Interviewer: The target is the chi subunit of Nitrosomonas DNA polymerase III: MTEIYFYSNAADKLRVACRLCEKALSQNARIIVYALNQTTLEKLDKLLWTFQQTSFLPHCFMHDDTALVKSTPIVLSGSVVLENGCTILLNLHEQCPPDFAQFKRVIEVAGQSYADKISARKRYRFYQQAGYVLHHHQLQQH

The starting nanobody, numbered sequentially rather than by an antibody scheme, is: QVQLVETGGGLVQPGGSLRLSCTASGFTVIYNWMTWYRQAPGKQRELVAVIEGGKGRTNYTDSVRGRFTISRDNTKNMVYLQMNSLKPEDTAVYYCNVVGSSSWGQGTQVTVSS

Co-folded model of the target and the binder:
Amino acid sequence: MTEIYFYSNAADKLRVACRLCEKALSQNARIIVYALNQTTLEKLDKLLWTFQQTSFLPHCFMHDDTALVKSTPIVLSGSVVLENGCTILLNLHEQCPPDFAQFKRVIEVAGQSYADKISARKRYRFYQQAGYVLHHHQLQQH
Amino acid sequence: QVQLVETGGGLVQPGGSLRLSCTASGFTVIYNWMTWYRQAPGKQRELVAVIEGGKGRTNYTDSVRGRFTISRDNTKNMVYLQMNSLKPEDTAVYYCNVVGSSSWGQGTQVTVSS
Repeated sequence: MTEIYFYSNAADKLRVACRLCEKALSQNARIIVYALNQTTLEKLDKLLWTFQQTSFLPHCFMHDDTALVKSTPIVLSGSVVLENGCTILLNLHEQCPPDFAQFKRVIEVAGQSYADKISARKRYRFYQQAGYVLHHHQLQQH
Repeated sequence: QVQLVETGGGLVQPGGSLRLSCTASGFTVIYNWMTWYRQAPGKQRELVAVIEGGKGRTNYTDSVRGRFTISRDNTKNMVYLQMNSLKPEDTAVYYCNVVGSSSWGQGTQVTVSS
């Protein structure tokens, strides 16, 4: 049921996350972006705010006002909590997200650094050995 | 039924000021990202200003930054655009919108002319 989408060779993981959020919005989907590190979420908030001058990516934090979270298609979260209407989980953490199987899609992003490649390969192998459907997309840089 | 009604346009001299109003219905302004766009004759509709749902951070296209101010009144469910130091290049029909909606109002005409 849950399908895993792996995007590899990301030169800038946060800018890739912005593009994936933009794609989700264009499909009228709601997305949770998960990172355990709050600094990562704060950098993403800043980047989403300025990502494109001609359009905006509406977003909020999971800890914001409940009514705002319910009306916002992109939710930045330090925890994996199924929010009503969210079907996509974007993982920016180095480990598989807890409770990821509640989502229809899990999106993984792998950076270019040696450490990122190692951690991403461990997550890929975990999903593969657990029998999930995996879709691999190698990003074209430049 | 998202509905947006723009008012407050008019004829003004260069250097003048106008305040546009947007009355929103079918949704709550404070919980949504709201925008102003404008369309000059023969040109495509372009973004002017945005106000963030919740915190209300704002952003502007470079050509209006420092001259225009987007704001909202959450008790009246309204969005405003205060336009100062108006230039002939600001002549356009102005539209408000909620991000994620393809539904547009009729807009309000702003004409900046001597």

Where do they meet?

Designer: At a target patch including helical Asp45, Trp49, Ala67, Leu68 and Ser71, loop residues Gln53, Phe56 and Pro58, and strand residue His59. All structures and outcomes here are computed, not measured. Each candidate is compared with the baseline, the best design so far.

Interviewer: What about p.Tyr31Val/p.Arg57Tyr?

Designer: Tyr31, in CDR1, lies against the target's Ala67 and Leu68, with a backbone hydrogen bond to Ser71. Arg57, in CDR2, touches the target's Trp49 and forms a salt bridge with Asp45. The pair is expected to hurt badly, and no reliable pose emerges. Losing the charge pairing may matter, but either mutation could be responsible.

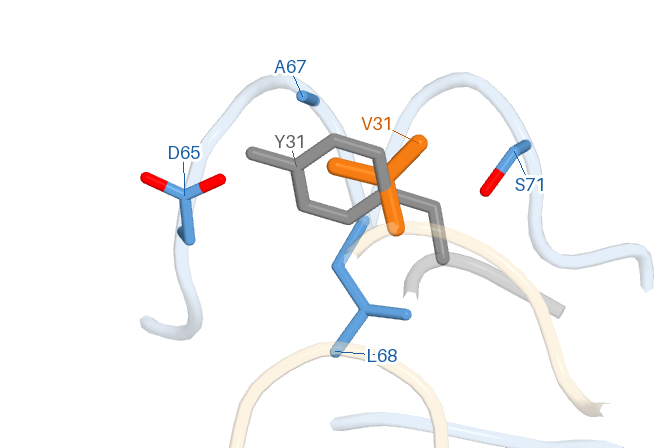
The p.Tyr31Val mutation near target Asp65, Ala67, Leu68 and Ser71, with the old side chain gray, the new one orange and target residues blue. Each close-up shows one of several predicted models, with close polar atoms joined by dashes; a bond that most other predictions lack is treated as absent in the text.

Interviewer: And p.Gly53Asn, in CDR2?

Designer: Gly53 only grazes the target's Leu68. This is expected to reduce affinity, although asparagine rests on Leu68 and hydrogen-bonds to the target's Thr72. Those gains don't explain the result; perhaps the loop needs glycine's flexibility.

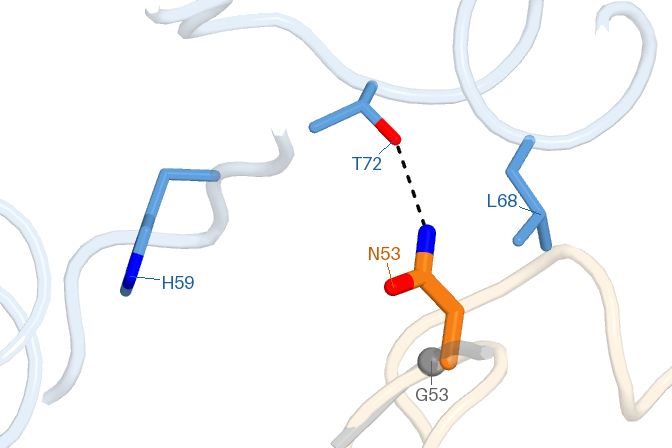
The p.Gly53Asn mutation beside target His59, Leu68 and Thr72.

Interviewer: What does p.Thr58Trp do?

Designer: Thr58, in CDR2, brushes the target's Trp49. Predicted affinity is about unchanged, so the baseline stays. Binder Tyr31 gains contact with target Asp65, but the new tryptophan still only skims Trp49, suggesting a peripheral position.

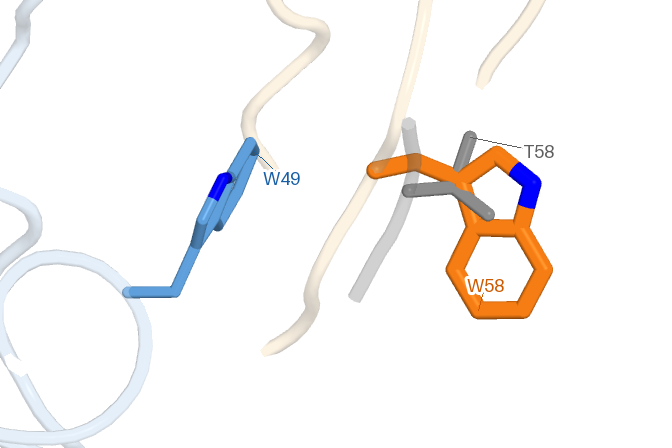
The p.Thr58Trp mutation beside target Trp49.

Interviewer: How about p.Gly53Met?

Designer: This replaces the same glycine at the edge of target Leu68. It is expected to reduce affinity sharply, and the nanobody's placement becomes uncertain. With polar and hydrophobic replacements both faring worse, space or backbone shape probably favors glycine.

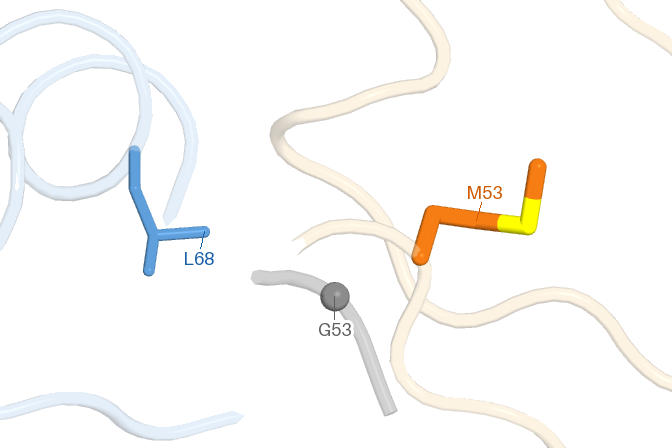
The p.Gly53Met variant laid onto the earlier pose, near target Leu68.

Interviewer: Take p.Tyr31Leu/p.Glu52Met.

Designer: Tyr31 meets the target's Ala67, Leu68 and Ser71. Glu52, in CDR2, leans on target Trp49, close to the similarly charged Asp45. Together they are expected to hurt. Removing a repulsion sounds attractive, but without a dependable pose I can't separate the two effects.

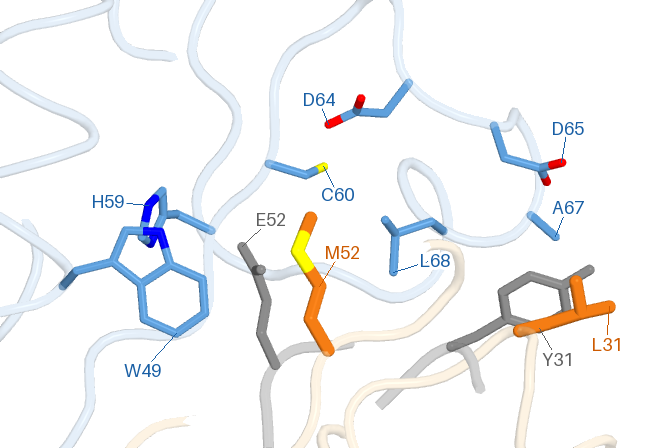
The p.Tyr31Leu/p.Glu52Met mutations amid target Trp49, His59, Asp65, Ala67 and Leu68.

Interviewer: And p.Tyr31Trp?

Designer: The same tyrosine, over target Ala67 and Leu68, gives way to a larger ring. This is expected to help and becomes the baseline. Tryptophan keeps those contacts and the Ser71 bond, and reaches Asp65. Binder Trp33 gains a hydrogen bond to the target's His59 backbone. Binder Thr35 and Val99 now meet target Phe56, while binder Asn59 leaves it and Leu47 leaves target Thr54. The benefit may come from this overall resettling.

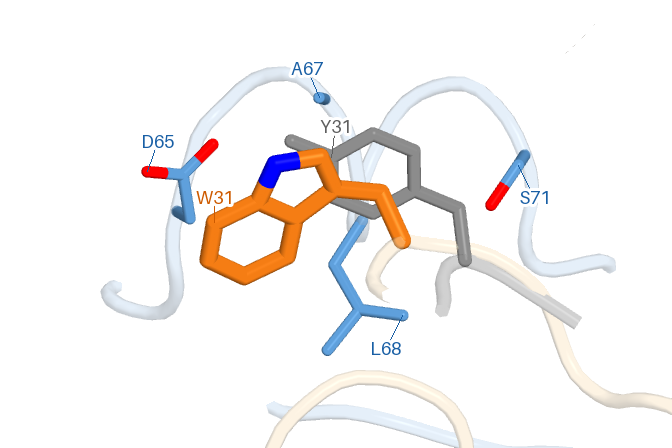
The p.Tyr31Trp mutation with target Asp65, Ala67, Leu68 and Ser71.

Interviewer: What happens with p.Trp33Leu?

Designer: Trp33, in CDR1, spans the target's Trp49, Phe56, Pro58 and His59, bonding to that histidine's backbone. Leucine is expected to hurt severely, leaving no convincing pose. It is probably too small to cover this surface, and its side chain cannot hydrogen-bond.

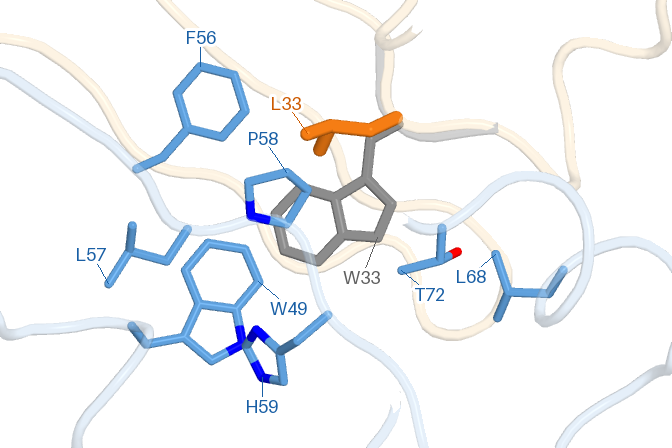
The p.Trp33Leu variant laid onto the earlier pose, among target Trp49, Phe56, Pro58 and His59.

Interviewer: Consider p.Val50Ile/p.Asn59Trp, both in CDR2.

Designer: Val50 sits against target Phe56, and Asn59 lightly touches target Trp49. The combination is expected to reduce affinity. Isoleucine keeps the Phe56 contact, tryptophan merely grazes target Gln53, and binder Trp33 loses its His59 bond. The added bulk seems to buy no useful packing.

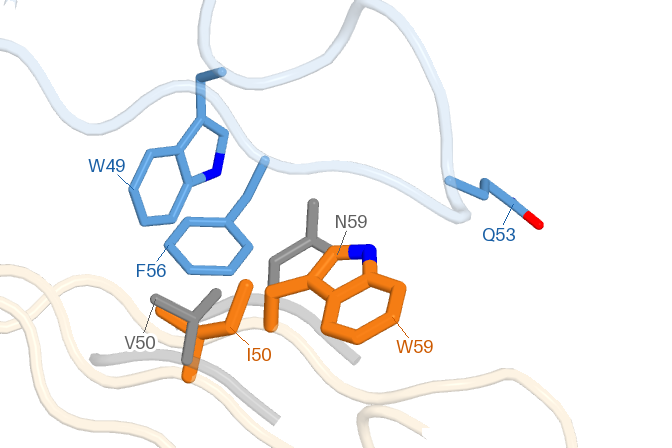
The p.Val50Ile/p.Asn59Trp mutations near target Trp49, Gln53 and Phe56.

Interviewer: What about p.Val50Phe?

Designer: Valine's contact is with target Phe56. The swap is expected to enhance affinity, so it carries forward alongside Trp31. Phenylalanine reaches both Phe56 and Trp49, plausibly filling space between the target's aromatic rings. Binder Asp62 also gains a hydrogen bond to target Gln53.

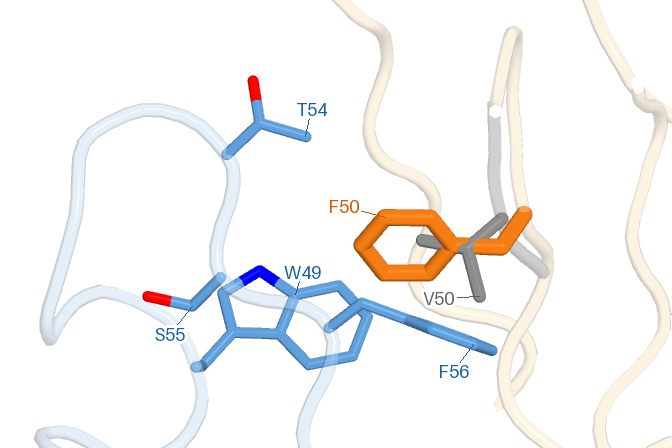
The p.Val50Phe mutation with target Trp49 and Phe56.

Interviewer: And p.Glu52Asp/p.Asn59Gln?

Designer: Both original residues now rest on target Trp49, with Glu52 still near Asp45. Though conservative, the pair is expected to hurt greatly. Both replacements keep touching Trp49 and the like-charge approach disappears, but binder Trp33 loses its His59 bond. Side-chain length may matter at either position.

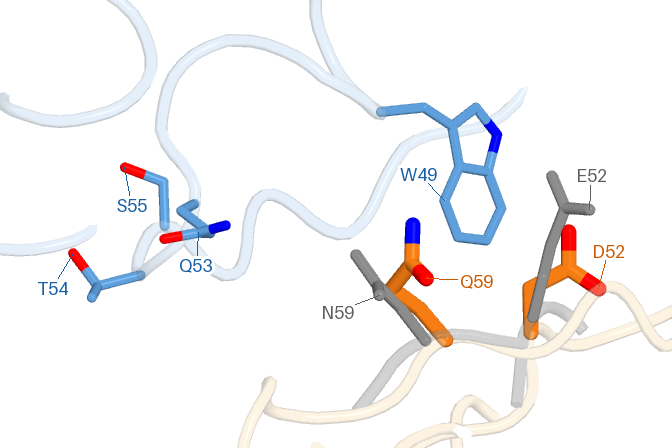
The p.Glu52Asp/p.Asn59Gln mutations near target Trp49 and Gln53.

Interviewer: How does p.Asn59Leu fare?

Designer: It replaces the asparagine lying against target Trp49, and is expected to reduce affinity substantially. Leucine only skims Trp49 and Gln53. The hydrogen bonds from binder Trp33 and Asp62 vanish, as does Glu52's approach to Asp45. A compact polar side chain seems to suit this spot.

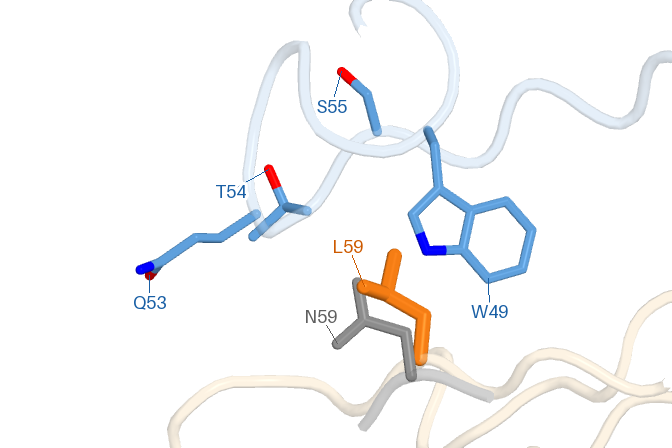
The p.Asn59Leu mutation beside target Trp49 and Gln53.

Interviewer: What of p.Gly54Phe/p.Thr58Tyr, in CDR2?

Designer: Gly54 brushes target Leu68, and Thr58 brushes target Trp49. These are expected to hurt considerably. Phenylalanine finds no stable partner, and tyrosine stays marginal. Binder Trp33 moves its hydrogen bond from His59 to Thr72, Glu52 shifts from Trp49 and Asp45 to Leu68, and Lys55 forms a salt bridge with target Asp64. Since position 58 tolerated tryptophan earlier, I suspect the lost glycine, though nothing isolates it.

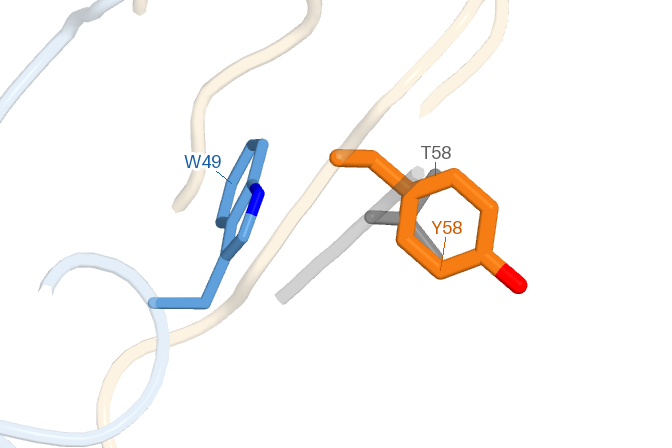
The p.Thr58Tyr mutation beside target Trp49.

Interviewer: And p.Gly54Leu/p.Arg57Lys?

Designer: Gly54 borders target Leu68, while Arg57 engages target Asp45 and Trp49. Affinity is expected to drop steeply, and the pose is unresolved. Lysine keeps the charge but lacks arginine's flat guanidinium group, and leucine could distort the loop. Either might explain it.

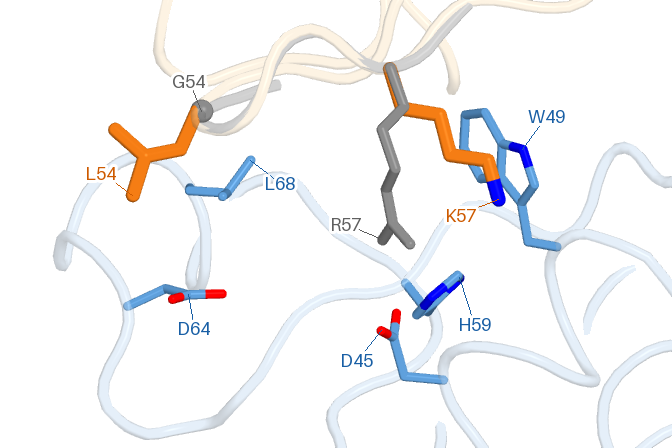
The p.Gly54Leu/p.Arg57Lys variant laid onto the earlier pose, near target Asp45, Trp49 and Leu68.

Interviewer: What about p.Trp33Phe?

Designer: In this baseline, Trp33 contacts the target's Trp49, Pro58 and His59, with the bond to His59's backbone. Phenylalanine is expected to hurt markedly and yields no trustworthy placement. As leucine also fares poorly, the indole's breadth or its NH probably matters.

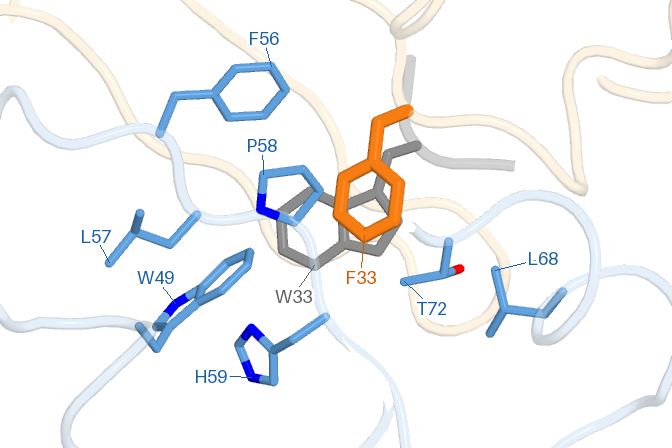
The p.Trp33Phe mutation among target Trp49, Phe56, Pro58 and His59.

Interviewer: And p.Trp31Asn/p.Val99Tyr?

Designer: Trp31 covers the target's Asp65, Ala67 and Leu68 and bonds to Ser71. Val99, in CDR3, touches target Phe56, Pro58 and Pro73. The pair is expected to enhance affinity and is kept. Asparagine retains only Ala67 and the backbone hydrogen bond, tyrosine keeps valine's partners, and binder Asn59 gains a bond to the target's Gln53 backbone. Tyrosine may cover the phenylalanine and prolines more fully, but neither mutation can take sole credit.

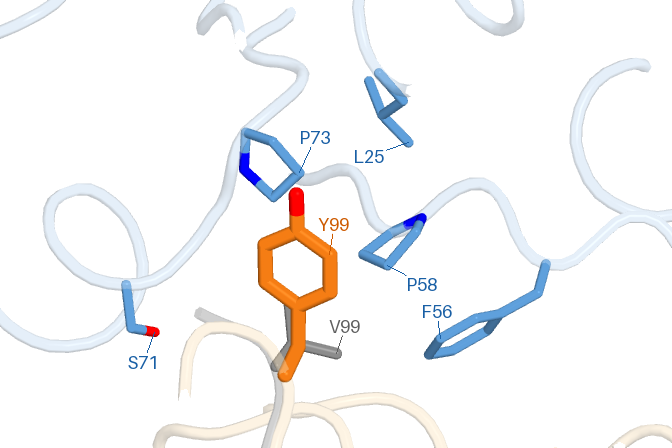
The p.Val99Tyr mutation with target Phe56, Pro58 and Pro73.

Interviewer: Which design comes out best?

Designer: The one carrying p.Tyr31Asn/p.Val50Phe/p.Val99Tyr. It has a confidently modelled interface and is expected to bind far better than the start: QVQLVETGGGLVQPGGSLRLSCTASGFTVINNWMTWYRQAPGKQRELVAFIEGGKGRTNYTDSVRGRFTISRDNTKNMVYLQMNSLKPEDTAVYYCNVYGSSSWGQGTQVTVSS

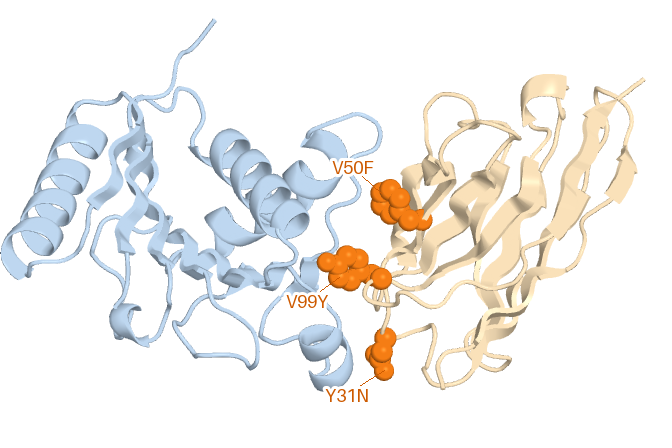
The final complex, with the target pale blue, the binder pale orange and side chains differing from the start as orange spheres.

Interviewer: So what does this target want?

Designer: The predictions favor aromatic cover for its Trp49, Phe56 and Pro58: tryptophan at binder position 33, phenylalanine at 50 and, less certainly, tyrosine at 99. Around that core, they favor Arg57 facing target Asp45 and Asn59 beside target Trp49 and Gln53. Position 31 needn't be aromatic, and its backbone bond to target Ser71 persists in each improved design.

They disfavor shrinking binder Trp33 or replacing Gly53 or Asn59. Changes to Glu52, Gly54 and Arg57 also fare poorly, though only ever in pairs, and extra bulk at 58 brings no predicted gain.